Mutations in an antibody Fv against a bacterial Bro-N domain-containing protein

The target was a bacterial Bro-N domain-containing protein: MSELQVFSNAEFGSVRSITVNGEPYFVGKDVAEILGYANTRDALAKHVDEEDRMDGVAIRDSIGREQTPVLINESGLYSLILSSKLPFAKRFKRWVTSEVLPAIERGN

The starting Fv, numbered sequentially along each chain, was: VH: QVQLVQSGAEVVKPGASVKVSCKASGYTFTKYLMHWVRQAPGQGLEWIGSIWPGERDTNYAQKFQGRATLTVDTSISTAYMELSRLRSDDTAVYYCTRPDKRNPSYLEVWGKGTTVTVSS VL: DIVMTQTPLSLSVTPGQPASISCKSSQSLLENSDYDYLSWYLQKPGQSPQSLIYKVSNRLSGVPDRFSGSGSGTDFTLKISRVEAEDVGVYYCGQKSQTPMTFGSGTKVEIK

All structures and outcomes here were predicted by computer, and none was measured at the bench.

The first variant put glutamate in place of heavy Asp57 and isoleucine in place of light Asp34, and ranked far worse than the starting design. Heavy Asp57, in CDR-H2, had hydrogen-bonded to the backbone of target Met1. Light Asp34, in CDR-L1, had rested against target Pro69 and Val70, bonding to the Val70 backbone and, through its own backbone, to target Arg41 and Thr68. Isoleucine cannot make side-chain hydrogen bonds, which may have mattered, but the variant could not be placed reliably on the target.

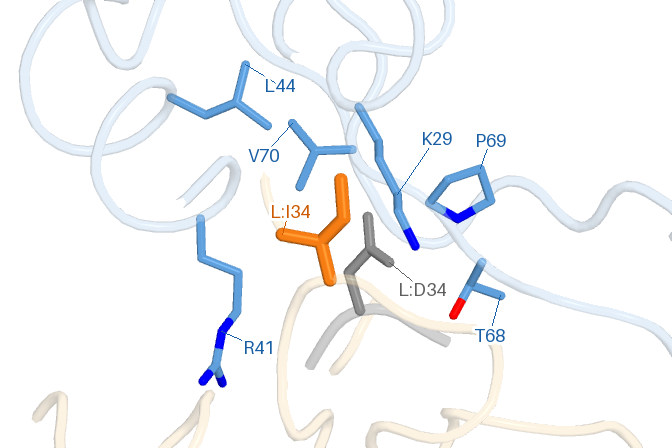
Isoleucine in place of light Asp34 near target Arg41, Thr68 and Val70, with the old side chain gray, the new one orange and target residues blue. Each close-up shows one of several predicted models, with close polar atoms joined by dashes; some don't hold up in repeat predictions, and the text doesn't count them.

Phenylalanine in place of heavy Tyr32, with histidine in place of light Asp34, also ranked far worse. No dependable complex emerged. Heavy Tyr32, in CDR-H1, had made no lasting target contact, so suspicion fell on the histidine, whose bulky ring is a poor substitute for a small carboxylate.

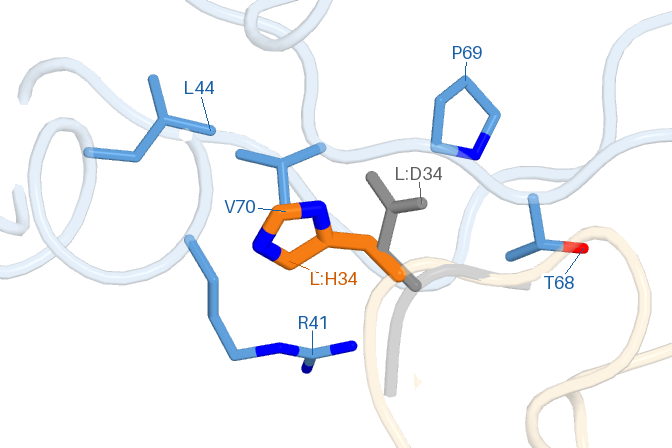
Histidine in place of light Asp34, with target Arg41, Thr68, Pro69 and Val70.

With tyrosine in place of heavy Gly54 and arginine in place of heavy Glu55, the ranking was far worse and the docking uncertain. In CDR-H2, Gly54 had had no regular partner, while Glu55 had hydrogen-bonded to the backbone of the target loop at Asn21 and Gly22. Arginine cannot accept hydrogen bonds as a carboxylate does, although the added tyrosine could also have been responsible.

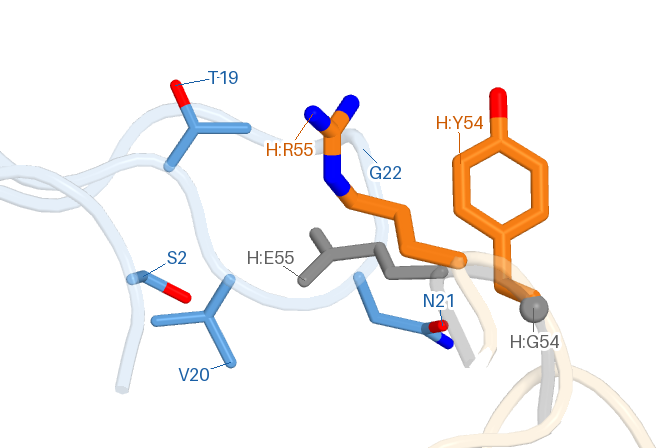
Tyrosine in place of heavy Gly54 and arginine in place of heavy Glu55, overlaid on the earlier pose beside target Val20, Asn21 and Gly22.

Tryptophan in place of heavy Thr30 and histidine in place of light Ser97 gave a worse ranking. The tryptophan, in CDR-H1, kept threonine's backbone hydrogen bond to target Asn21. In CDR-L3, however, the serine's backbone bond to target Thr68 disappeared, and histidine only grazed target Ala58 and Thr68. Light Asp34 lost its bond to Thr68 too, suggesting that the larger ring disturbed both light loops.

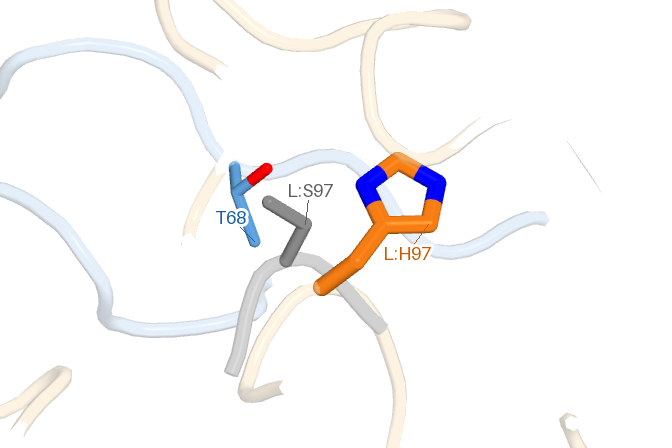
Histidine in place of light Ser97, beside target Thr68.

The next variant, with histidine in place of light Tyr37 and valine in place of light Thr99, ranked far worse. Tyr37, in CDR-L1, had lain against target Asp55, Gly56 and Thr68, and Thr99, in CDR-L3, had bonded to target Glu66 through both backbone and side chain. A smaller ring and a missing hydroxyl were both plausible causes, but the new arrangement was too uncertain to tell.

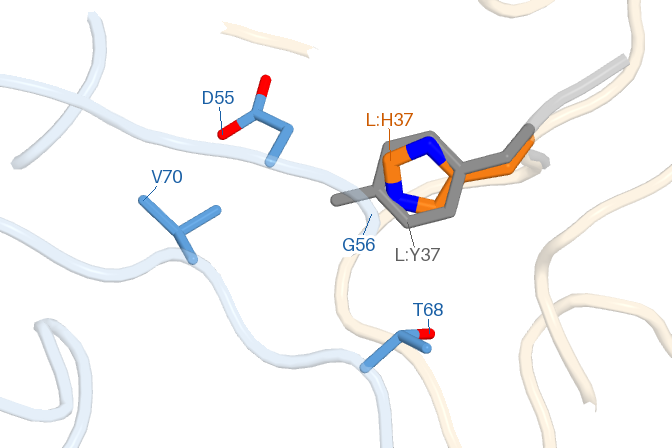
Histidine in place of light Tyr37, with target Asp55, Gly56, Thr68 and Val70.

Arginine in place of both light Asp34 and light Ser97 ranked far worse, with no trustworthy placement. Both original residues were small and had bonded to target Thr68. Long cationic side chains may have crowded that site, and at light position 34 the positive charge would also have been near target Arg41.

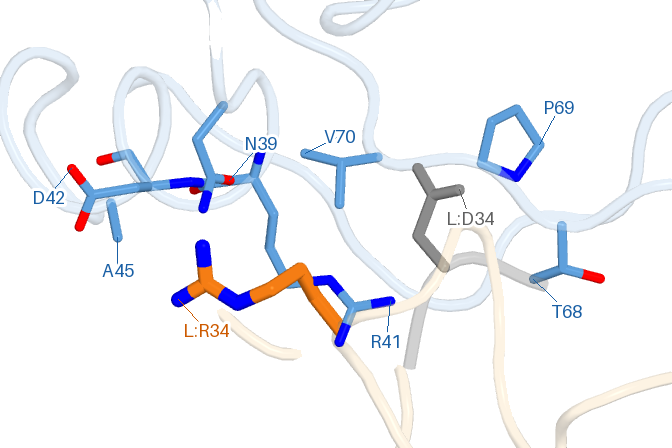
Arginine in place of light Asp34, overlaid on the earlier pose near target Arg41, Thr68 and Val70.

Glycine in place of heavy Asn103, paired with isoleucine in place of light Asp34, again ranked far worse and left the docking unresolved. Heavy Asn103, in CDR-H3, had only brushed target Glu50 and Asp55. The same isoleucine had now fared badly with different partners, pointing toward the loss of light Asp34 as the shared cause.

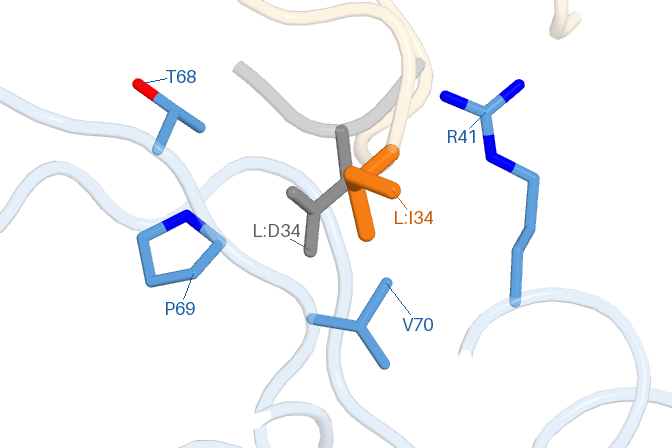
Isoleucine in place of light Asp34, overlaid on the earlier pose with target Arg41, Thr68, Pro69 and Val70.

Isoleucine in place of heavy Glu55 and arginine in place of heavy Pro104 produced a far worse ranking. The first removed the carboxylate bonding to target Asn21 and Gly22. The second removed a compact CDR-H3 ring that had nestled against target Met54 and Asp55 and probably stiffened its own loop. No reliable structure was available to separate these effects.

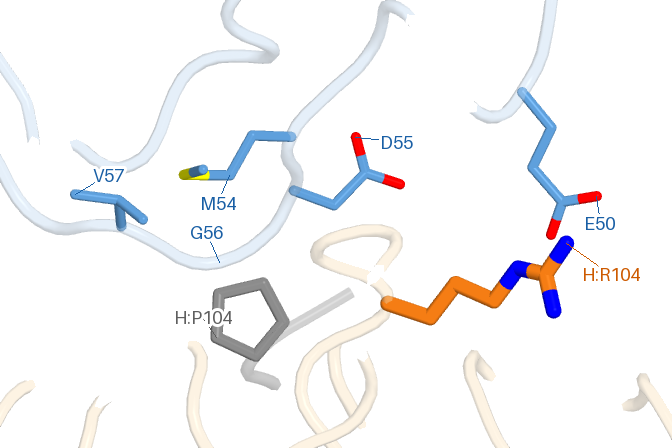
Arginine in place of heavy Pro104, overlaid on the earlier pose near target Met54, Asp55 and Val57.

Leucine in place of heavy Tyr32, with glutamate in place of heavy Asn103, ranked far worse as well, and its position on the target was unclear. Neither original residue had made much contact. Glutamate may have been repelled by target Glu50 and Asp55, or the tyrosine may have supported the antibody's own loops. The starting design remained the running best.

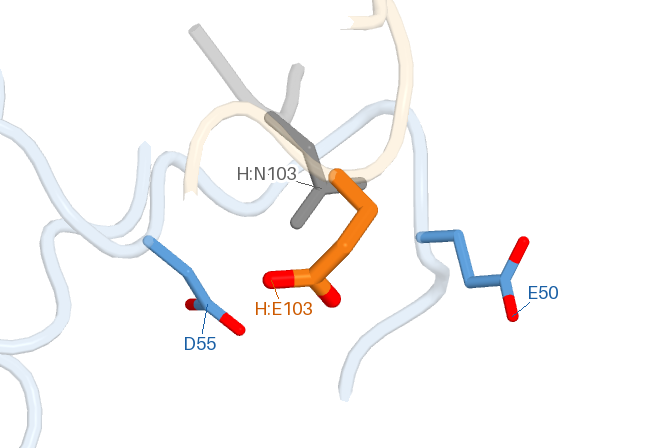
Glutamate in place of heavy Asn103, with target Glu50 and Asp55.

Lysine in place of both heavy Gly54 and light Gln98 ranked better and became the running best. Heavy Lys54 made slight contact with target Asn21, while light Lys98, in CDR-L3, only skimmed target Glu66, as glutamine had. Heavy Trp52 gained contact with target Met54, and heavy Glu55 with target Gly22, but Glu55 lost its bond to target Asn21 and light Ser33 drew away from target Thr68. Positive charge might have suited the nearby target acids, though these mixed changes did not clearly explain the gain.

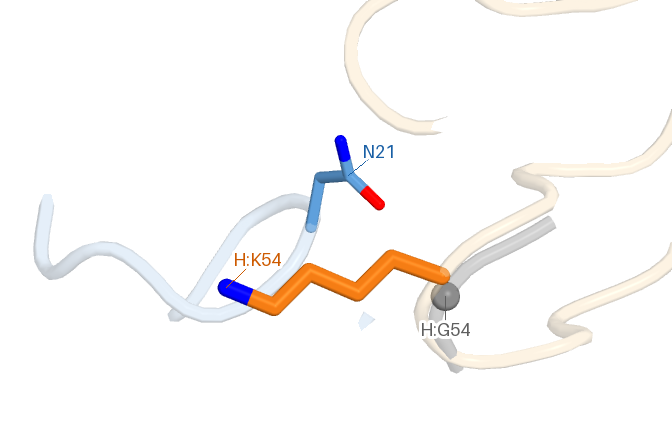
Lysine in place of heavy Gly54, beside target Asn21.

On that background, aspartate in place of heavy Glu55 and proline in place of heavy Asp100 ranked far better, giving a new running best. Glutamate had by then merely leaned against target Asn21 and Gly22. The shorter aspartate also hydrogen-bonded to both their backbones, and heavy Lys54 settled against Asn21. Heavy position 100, in CDR-H3, had no stable target contact before or after. Proline may have helped by shaping that loop, so neither mutation could take sole credit.

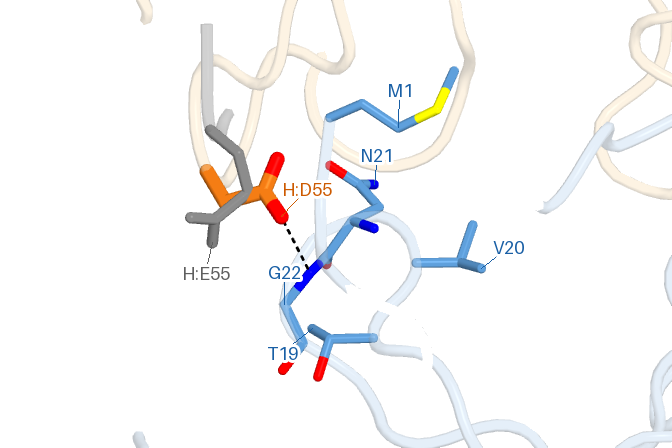
Aspartate in place of heavy Glu55, with target Thr19, Val20, Asn21 and Gly22.

Arginine in place of heavy Lys101 and glycine in place of light Lys96 left the ranking about level, and neither was kept. Heavy position 101, in CDR-H3, went from faint contact with target Glu51 and Met54 to Met54 alone. Light position 96, in CDR-L3, went from brushing target Gly56 and Thr68 to Gly56 alone. Heavy Asn103 lost contact with target Asp55, and light Asp34 lost a salt bridge that the running best made with target Lys29, suggesting that neither interaction was essential.

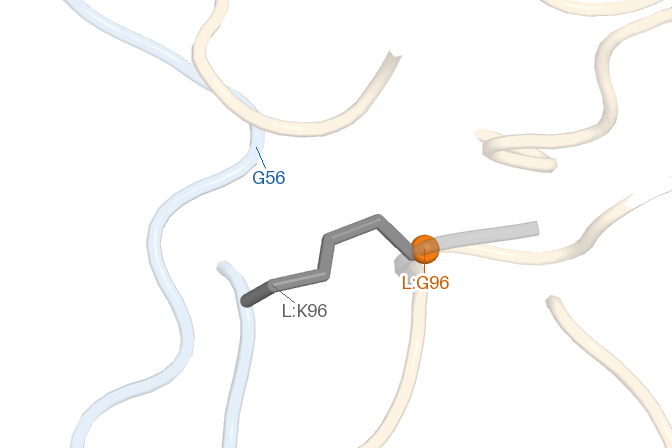
Glycine in place of light Lys96, beside target Gly56.

Isoleucine in place of heavy Thr58, with threonine in place of light Ser97, ranked about the same and was not carried forward. Heavy position 58, in CDR-H2, stayed at the fringe of target Met1. Threonine preserved the backbone bond to target Thr68, presumably because it is close to serine in size. New contacts from light Ser33 to target Thr68 and light Lys98 to the target Glu66 backbone brought no clear benefit.

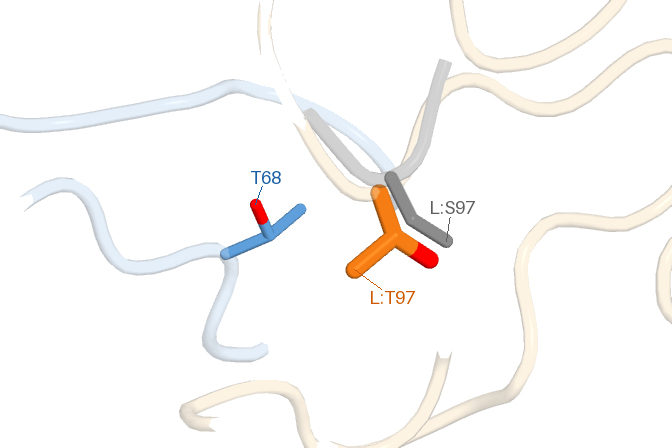
Threonine in place of light Ser97, beside target Thr68.

Tyrosine in place of both heavy Asp55 and light Asn32 made little difference to the ranking, so the running best stood. Heavy Tyr55 lay against target Asn21 and Gly22 without aspartate's hydrogen bonds, and heavy Lys54 and Trp52 lost their hold on target Asn21 and Met54, respectively. Light Tyr32, in CDR-L1, kept the backbone bond to target Thr68 but no longer rested on Gln67. Possibly in compensation, light Glu31 bonded to target Gln67, light Ser33 met target Thr68 and heavy Pro104 met target Asp55. A carboxylate at heavy position 55 was evidently not obligatory.

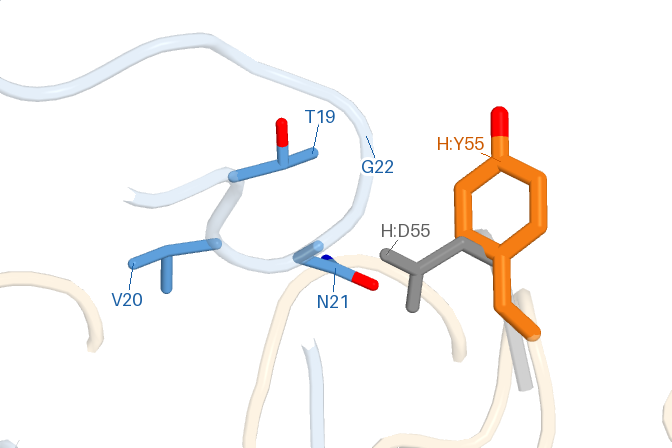
Tyrosine in place of heavy Asp55, with target Thr19, Val20, Asn21 and Gly22.

Leucine in place of light Asp34 and glycine in place of light Lys98 ranked far worse. Leucine kept the backbone bond to target Arg41 and lay against Arg41 and Val70, but lost the Lys29 salt bridge, the Pro69 contact and the hydrogen bonds to Thr68 and Val70. Glycine gave up only a slight touch on target Glu66. Heavy Asp55 also lost its close fit against target Gly22, while heavy Pro104 and light Ser33 gained contacts. The loss of aspartate's polar network was the likeliest cause.

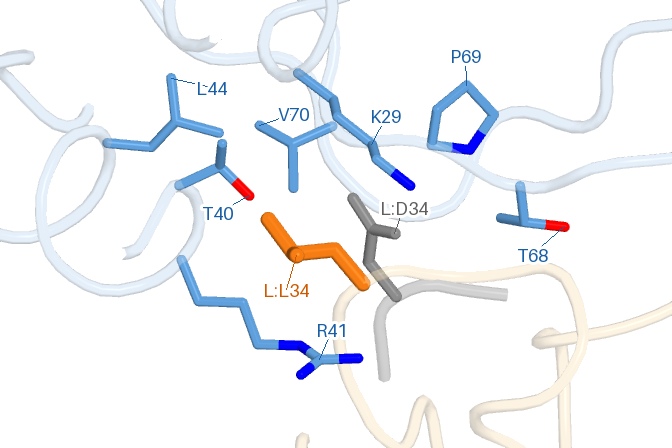
Leucine in place of light Asp34, with target Lys29, Arg41, Thr68, Pro69 and Val70.

The best design overall ranked far better than the start and had a confidently predicted interface. It carried heavy Lys54, Asp55 and Pro100 and light Lys98: VH: QVQLVQSGAEVVKPGASVKVSCKASGYTFTKYLMHWVRQAPGQGLEWIGSIWPKDRDTNYAQKFQGRATLTVDTSISTAYMELSRLRSDDTAVYYCTRPPKRNPSYLEVWGKGTTVTVSS VL: DIVMTQTPLSLSVTPGQPASISCKSSQSLLENSDYDYLSWYLQKPGQSPQSLIYKVSNRLSGVPDRFSGSGSGTDFTLKISRVEAEDVGVYYCGQKSKTPMTFGSGTKVEIK

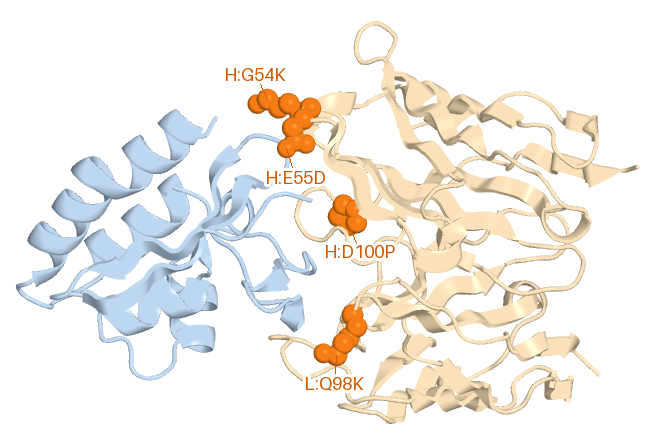
The final complex, with the target pale blue, the binder pale orange and side chains that differ from the start as orange spheres.

The predictions most consistently favored aspartate at light position 34, among target Lys29, Arg41 and the Thr68 to Val70 loop. Every variant with a hydrophobic, aromatic or cationic replacement ranked far worse, although each carried another mutation. They also favored a small residue, serine or threonine, at light position 97, and keeping light Tyr37 and Thr99, whose ring and hydroxyl met target Gly56 and Glu66, respectively.

On the heavy side, the favored design engaged the target's Asn21 loop with Trp52, Lys54 and Asp55, the lysine also forming a salt bridge with target Glu23, while Asp57 bonded to the target's N-terminal backbone. Tyrosine was tolerated at heavy position 55, whereas arginine and isoleucine appeared only in far worse variants. In CDR-H3, the predictions favored Pro104 against target Met54 and Val57, with Pro100 as possible support. They argued, more tentatively, against an acid at heavy position 103 and against bulky side chains at light position 97 that could disrupt the backbone bonds to target Thr68.